Q: The target is the sulfur carrier protein ThiS from Helicobacter: MQVRLNGKNISTQTTTLLHLLQEYKIDTKSIAVAINLEVIKRDKWDTHSLKEGDTIECLTFLGGG

The starting antibody Fv, numbered sequentially along each chain, is: VH: QVQLVQSGAEVKKPGSSVKVSCKTSGGSSGDFVINWVRQAPGQGPEWMGRVMLLFGTTNYAQKFQGRITITADKSTSTAYMELSSLTSEDTAIYYCARLHVSGRRYSLKYWGQGTLVTVSS VL: QSVLTQPPSASGTPGQRVTISCSGSSSNIGLTGVNWYQHLPGTAPKLLMSSNNKRPSGVPARFSGSKSGTSASLAISGLRSEDEADYYCASLEKHSLAWVFGGGTKLTVL

Folding the sequences together gives this model.
Amino acid sequence: MQVRLNGKNISTQTTTLLHLLQEYKIDTKSIAVAINLEVIKRDKWDTHSLKEGDTIECLTFLGGG
Amino acid sequence: QVQLVQSGAEVKKPGSSVKVSCKTSGGSSGDFVINWVRQAPGQGPEWMGRVMLLFGTTNYAQKFQGRITITADKSTSTAYMELSSLTSEDTAIYYCARLHVSGRRYSLKYWGQGTLVTVSS
Amino acid sequence: QSVLTQPPSASGTPGQRVTISCSGSSSNIGLTGVNWYQHLPGTAPKLLMSSNNKRPSGVPARFSGSKSGTSASLAISGLRSEDEADYYCASLEKHSLAWVFGGGTKLTVL
Repeated sequence: MQVRLNGKNISTQTTTLLHLLQEYKIDTKSIAVAINLEVIKRDKWDTHSLKEGDTIECLTFLGGG
Repeated sequence: QVQLVQSGAEVKKPGSSVKVSCKTSGGSSGDFVINWVRQAPGQGPEWMGRVMLLFGTTNYAQKFQGRITITADKSTSTAYMELSSLTSEDTAIYYCARLHVSGRRYSLKYWGQGTLVTVSS
Repeated sequence: QSVLTQPPSASGTPGQRVTISCSGSSSNIGLTGVNWYQHLPGTAPKLLMSSNNKRPSGVPARFSGSKSGTSASLAISGLRSEDEADYYCASLEKHSLAWVFGGGTKLTVL
């Protein structure tokens, strides 16, 4: 399926948010994720199904402070 | 209770800029999505853009790309919309509205009171 | 012109049922559904109907909505003089996530 991740069109065979994050080796400990303008809570990542054309935003909370 | 409070009316000259503020309160904090919609006399509403307060992510309507800037201050739960290179066609009431999303269903339920911007030569 | 198409006007007499149509496309109404707003001069738009047919708290039961394919309808039964207002449909474009609106319908109560 085709989705948009942080502004980039990507193709994936994964079907859940968690599997997509793992496929792209995104560090899941320090991020927030929104799909189609809705923040997806961490405990829902493994059950949240991806759909064709989803827009996914990942924000890393950097420890630069 | 969700509230959105906007800055007051403005009178501007052609070629200048306007910056309208929208402070929101109530509901879940930190995940607000503020949309900007204007309505000119005799016309239907027109979506201008949005900002996700938590992410700082913006989306702009193509018509306004290049002269609109939407920003957010998470610490005060305030969004700002700045529109530059004003013409008389920009005379309108400018609204901020808060996005509600549930199960891929979208609505703008809560609106600010509106900010009249008059552009006259 | 407006992305969603509404009749520019509608009218009825008190007690009648009036419908207001809204025509869109498969990338907006057909996929994300429709919302309806009542707009009185000098006030902010008021959400009357979300998700095609869901009535927010405080909206009278005489307001109802429906959707068929890429078209939607707002119905007002038991028409009252205070229903005289502008009515707008709105939808979200699937790909751009941009809001699109109808041009509005001015409802006159005779």

A: All structures and binding effects here are computed rather than measured, and may be mistaken.

Q: Which label fits heavy-chain His100Leu, Tyr106Phe and Lys109Gly together: beneficial, detrimental or neutral?

A: Detrimental, by prediction, with no reliable pose. In CDR-H3, Tyr106 hydrogen-bonds to the backbone of target Asn36, while the other two make no steady contact. Phenylalanine lacks the hydroxyl, which may matter, but the mutations aren't tested separately.

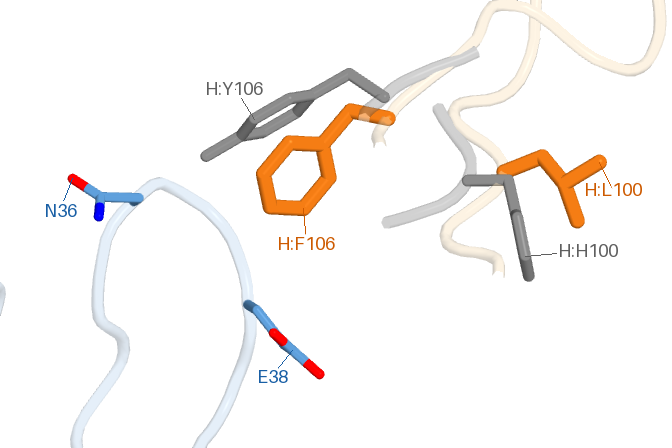
Heavy-chain Tyr106Phe and His100Leu overlaid on the earlier pose, with old side chains gray, new ones orange, and target Asn36 and Glu38 blue. These views use one predicted model apiece and draw its polar contacts as dashes; only those that persist from model to model count as bonds in the text.

Q: Is light-chain Lys94Tyr a help, a hindrance or neither?

A: A predicted hindrance. This CDR-L3 lysine only grazes target Glu52 and Asp54, and with tyrosine the pose becomes uncertain. Losing a positive charge beside two acids may cost something in this background.

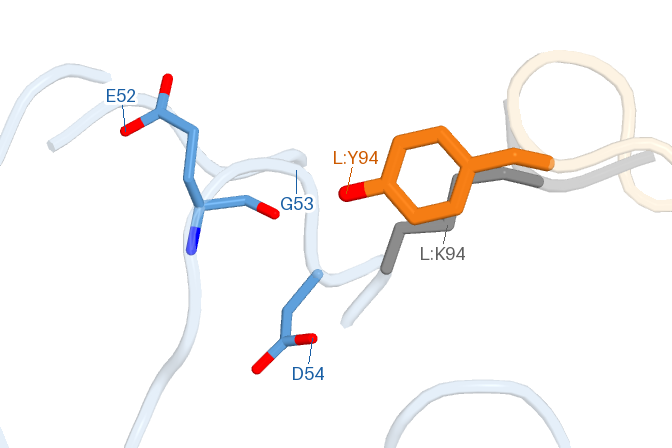
Light-chain Lys94Tyr overlaid on the earlier pose, near target Glu52, Gly53 and Asp54.

Q: How would binding shift with heavy-chain Gly103Asn?

A: It is predicted to strengthen greatly, making this the running best. Either residue merely brushes target Glu38, so local contacts don't explain it. The gains appear in CDR-H2, where Leu54 meets target Leu59 and Thr57 hydrogen-bonds to target Glu57. Perhaps replacing a flexible glycine steadies CDR-H3 and reseats the antibody.

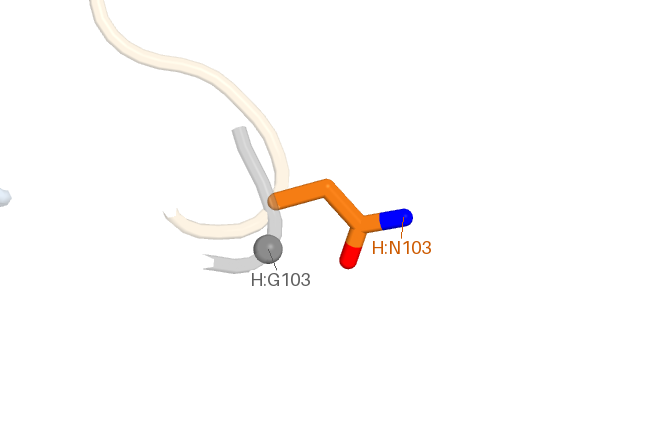
Heavy-chain Gly103Asn, with no target residue near enough to draw.

Q: Is the variant with heavy-chain Val33Ser, Met52Tyr and Leu54Trp a poorer binder than the running best?

A: Yes, far poorer in the prediction, and its placement is unclear. Beforehand, Met52 rests on target Leu37, Val33 grazes it, and Leu54 contacts target Leu59. Two bulky rings might crowd this nonpolar patch, though no single mutation can be blamed.

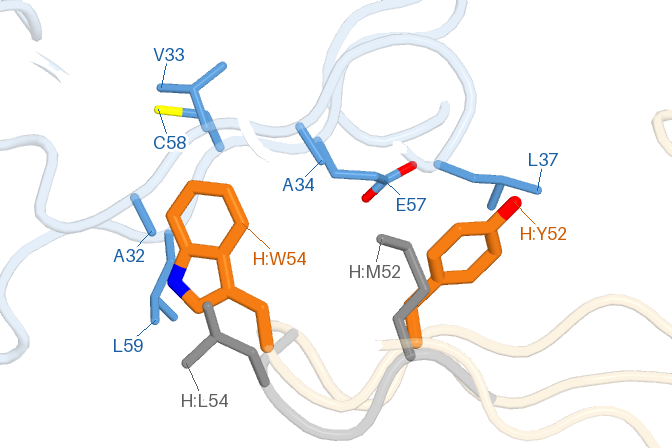
Heavy-chain Met52Tyr and Leu54Trp overlaid on the earlier pose, by target Ala34, Leu37 and Leu59.

Q: Does heavy-chain Phe55Leu improve complementarity?

A: No, predicted binding worsens sharply, leaving no dependable pose. The CDR-H2 phenylalanine covers target Ala32, Val33, Ala34, Val39, Glu57, Cys58 and Leu59, mostly strand residues. Leucine is hydrophobic too, but probably cannot span that surface as a flat ring does.

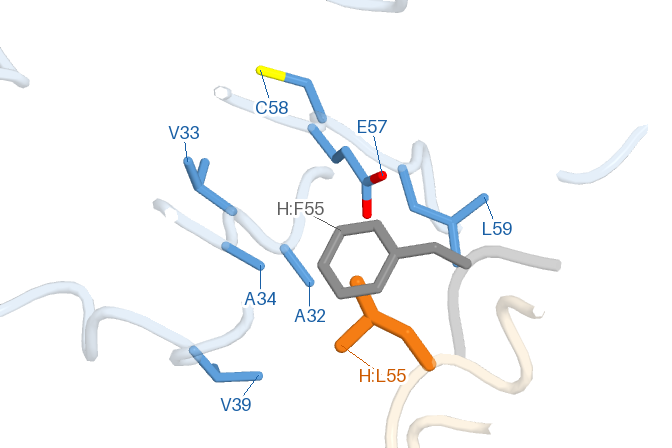
Heavy-chain Phe55Leu beside target Ala32, Ala34, Glu57 and Leu59.

Q: How would you label heavy-chain Arg50Tyr and Tyr106His with light-chain His95Arg?

A: Beneficial, as modelled, and all three carry forward. Tyr50 keeps arginine's contact with target Leu37, plausibly a better match without the charge. His106 preserves the bond to the target's Asn36 backbone. Position 95, previously without steady contact, now bonds through its backbone to target Arg4.

Elsewhere, heavy-chain Val33 settles against target Leu37, heavy-chain Arg104 bonds to the target's Ser49 backbone, and light-chain Lys94 forms a salt bridge with target Asp54. The credit can't be divided among the mutations.

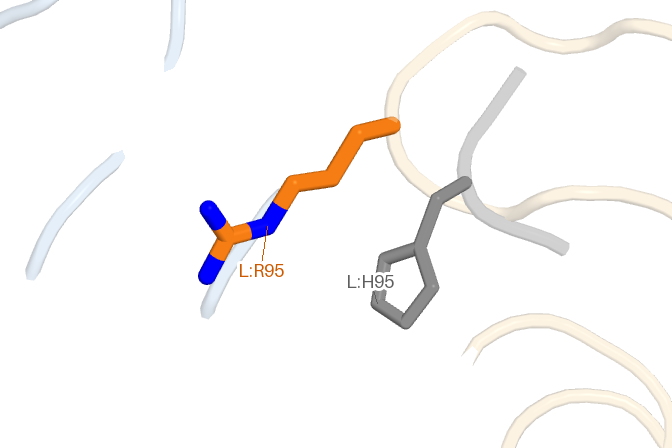
Light-chain His95Arg, with no target residue within drawing range.

Q: What is your verdict on heavy-chain Tyr50Lys, Met52Ile and Phe55Leu with light-chain Leu97Ile?

A: A major hindrance, the prediction says, with no settled pose. Positions 50, 52 and 97 all touch target Leu37, so this step reshapes its surroundings and adds a charge. It also repeats Phe55Leu, which is damaging alone.

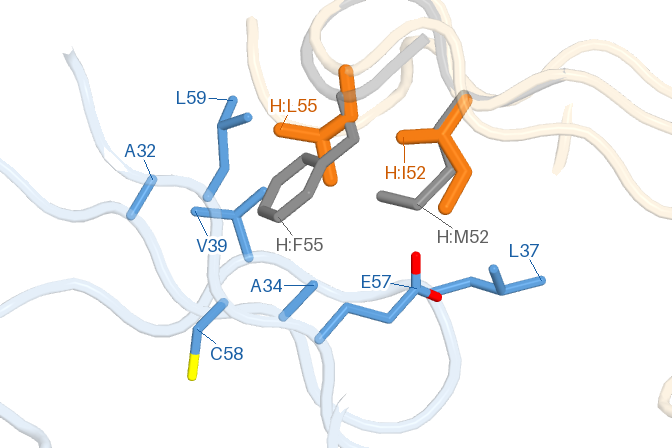
Heavy-chain Phe55Leu and Met52Ile overlaid on the earlier pose, near target Ala34, Leu37 and Leu59.

Q: What would light-chain Leu97Phe do to binding?

A: Predicted binding hardly shifts, so leucine stays. Both side chains lie against target Asn36, Leu37 and Thr55, suggesting room for a ring but no reward. The salt bridge to target Asp54 passes from light-chain Lys94 to heavy-chain Arg104.

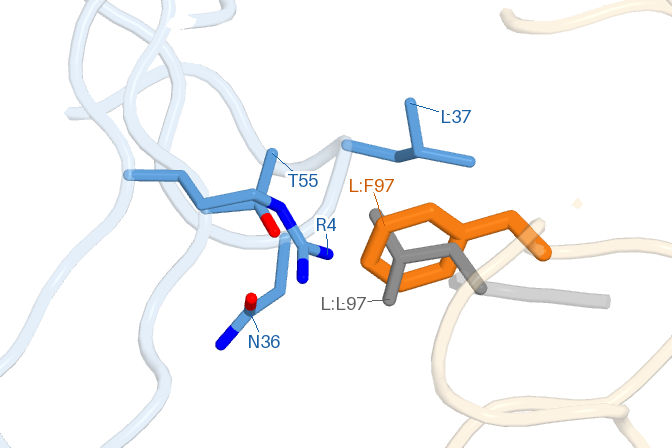
Light-chain Leu97Phe beside target Asn36, Leu37 and Thr55.

Q: Do heavy-chain Tyr50Asp, Arg104Glu and His106Ser with light-chain Leu97Phe make a poorer binder?

A: Yes, a much poorer one is predicted, with no trustworthy pose. Leu97Phe is tolerated alone, so suspicion falls on the others. Aspartate brings charge to target Leu37, and serine may be too short to reach the target's Asn36 backbone. Glutamate could relieve Arg104's repulsion with target Lys51, but cannot donate arginine's hydrogen bond to the target's Ser49 backbone.

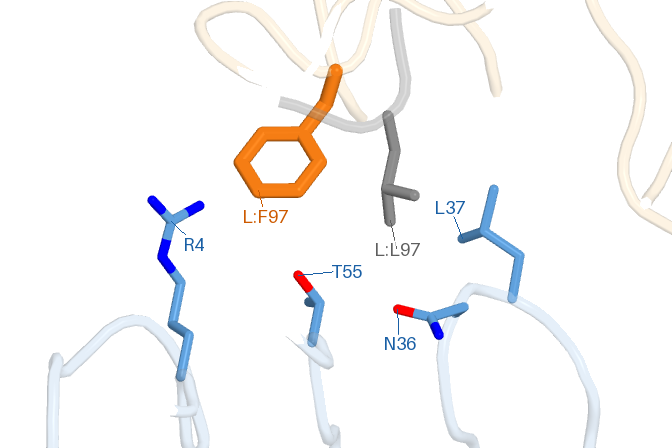
Light-chain Leu97Phe overlaid on the earlier pose, by target Asn36, Leu37 and Thr55.

Q: Does the fit improve with heavy-chain Asp31Gln and light-chain Lys94Asp, Arg95Tyr and Leu97Phe?

A: No, computed binding worsens greatly. Gln31 keeps aspartate's contact with target Val39, but CDR-L3 loosens: position 94 loses its salt bridge to target Asp54, position 95 its bond to target Arg4, and position 97 its contact with target Thr55. Heavy-chain Arg104 picks up target Asp54, apparently without compensating. Asp94 may be repelled by that acid, though this step doesn't isolate it.

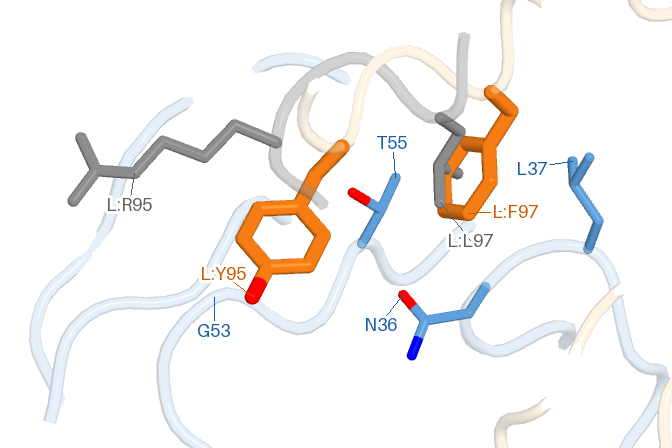
Light-chain Leu97Phe and Arg95Tyr near target Asn36, Leu37, Gly53 and Thr55.

Q: Is heavy-chain Met52Phe beneficial, detrimental or neutral?

A: Beneficial in the model, and it joins the running best. Methionine contacts only target Leu37, whereas phenylalanine also reaches Ala34, Val39 and Glu57, probably filling a largely nonpolar surface better. Heavy-chain Asn103 and Arg104 also gain backbone hydrogen bonds to target Glu38, and Arg104 bonds to target His48.

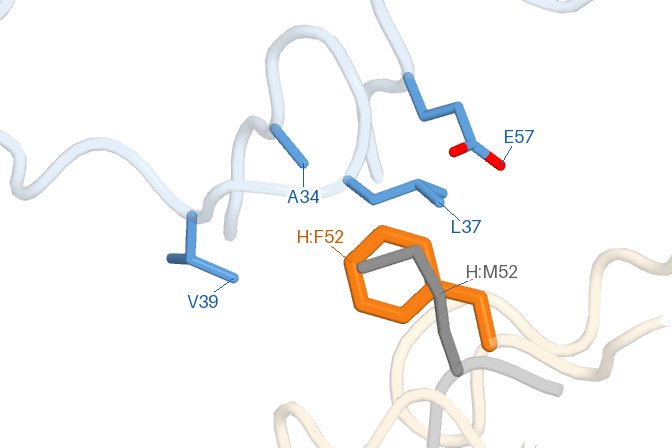
Heavy-chain Met52Phe among target Ala34, Leu37, Val39 and Glu57.

Q: Does light-chain Leu97Val help or hinder?

A: It is expected to hinder badly. Valine still touches target Leu37 and Thr55 but loses Asn36. Since leucine and phenylalanine fare alike, this position seems to need their reach.

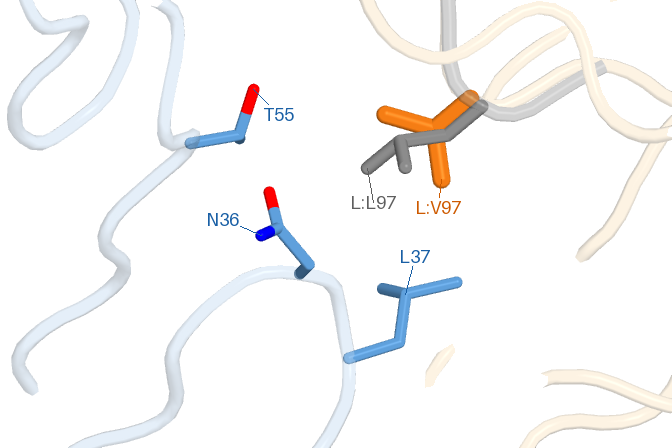
Light-chain Leu97Val beside target Asn36, Leu37 and Thr55.

Q: How would binding respond to heavy-chain Val33Glu, Phe52Gly and Leu54Ile?

A: It would likely weaken greatly, and no clear pose is predicted. Glycine removes the ring covering target Ala34, Leu37 and Val39, while glutamate puts charge where valine meets target Leu37. Either could hurt. Leu54 only skims the target, making its replacement a less obvious cause.

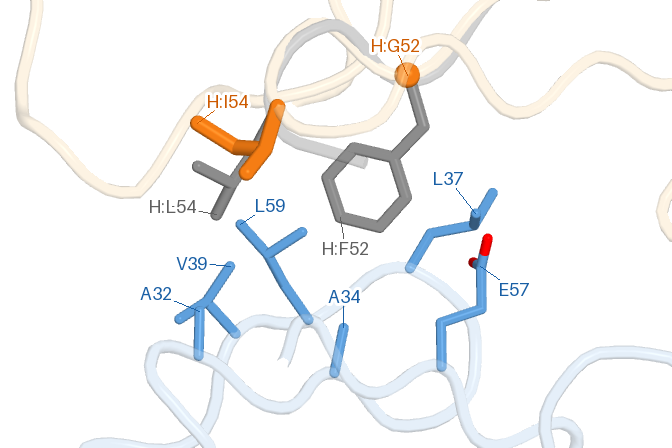
Heavy-chain Leu54Ile and Phe52Gly overlaid on the earlier pose, near target Ala34, Leu37, Val39 and Leu59.

Q: Is the variant with heavy-chain Leu53Pro, Thr57Ser and His100Glu plus light-chain Lys94Tyr a poorer binder?

A: No, it is a better predicted binder, and all four are kept. Tyr94 retains lysine's bond to the target's Glu52 backbone, trades the salt bridge with target Asp54 for a hydrogen bond, and leans on target Gly53. Ser57 still bonds to target Glu57, positions 53 and 100 make no steady contact before or after, and heavy-chain Arg104 loses its bond to target His48.

Lys94Tyr is detrimental alone in the starting design, so either its effect depends on context or the other mutations outweigh it.

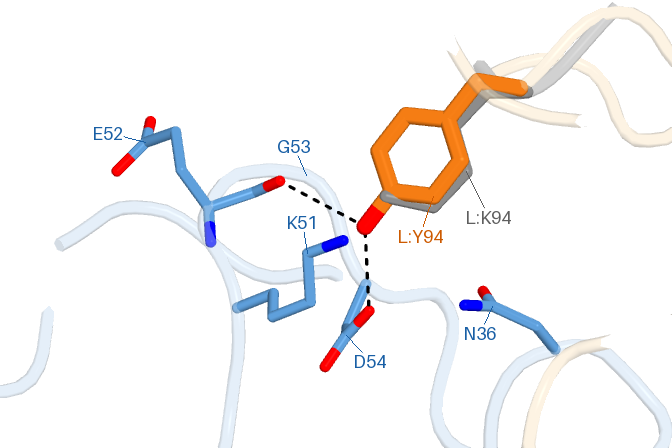
Light-chain Lys94Tyr beside target Glu52, Gly53 and Asp54.

Q: Does heavy-chain Phe52His improve complementarity?

A: No, modelled binding worsens markedly. Phenylalanine presses against target Ala34, Leu37 and Val39, but histidine only skims Leu37 and Glu57. Heavy-chain Val33 also loses its contact with target Leu37. A smaller, polar ring seems ill suited to this patch.

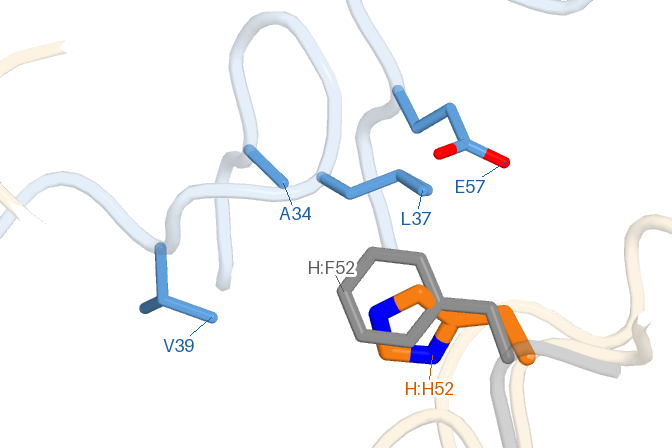
Heavy-chain Phe52His near target Ala34, Leu37, Val39 and Glu57.

Q: Which design comes out best overall?

A: The one from the step introducing heavy-chain Pro53, Ser57 and Glu100 with light-chain Tyr94. It has a confidently modelled interface and far better predicted binding than the start: VH: QVQLVQSGAEVKKPGSSVKVSCKTSGGSSGDFVINWVRQAPGQGPEWMGYVFPLFGSTNYAQKFQGRITITADKSTSTAYMELSSLTSEDTAIYYCARLEVSNRRHSLKYWGQGTLVTVSS VL: QSVLTQPPSASGTPGQRVTISCSGSSSNIGLTGVNWYQHLPGTAPKLLMSSNNKRPSGVPARFSGSKSGTSASLAISGLRSEDEADYYCASLEYRSLAWVFGGGTKLTVL

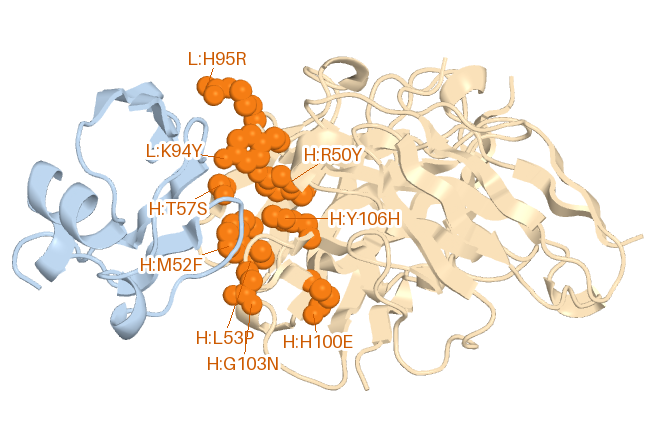
The final complex, with the target pale blue, the binder pale orange, and side chains differing from the start as orange spheres.

Q: What does this target want from a binder?

A: The predictions favor a hydrophobic core around target Leu37, formed by heavy-chain Val33, Tyr50, Phe52 and Leu99 with light-chain leucine or phenylalanine at 97. Heavy-chain 52 and 55 both do best as phenylalanine, with 55 spread across the target's strands.

Around that core they favor hydrogen-bonding partners: heavy-chain Ser57 or Thr57 for target Glu57, His106 or Tyr106 for the target's Asn36 backbone, and Arg104 for the target's Ser49 backbone and Asp54. Heavy-chain 103 prefers asparagine to glycine. Light-chain 94 meets target Asp54 with lysine or, in the final background, tyrosine, while light-chain Arg95 bonds through its backbone to target Arg4.

They disfavor smaller side chains at heavy-chain 55 and light-chain 97, and histidine at heavy-chain 52. Acids beside target Leu37 or Asp54 also look risky, though that evidence comes only from combined mutations.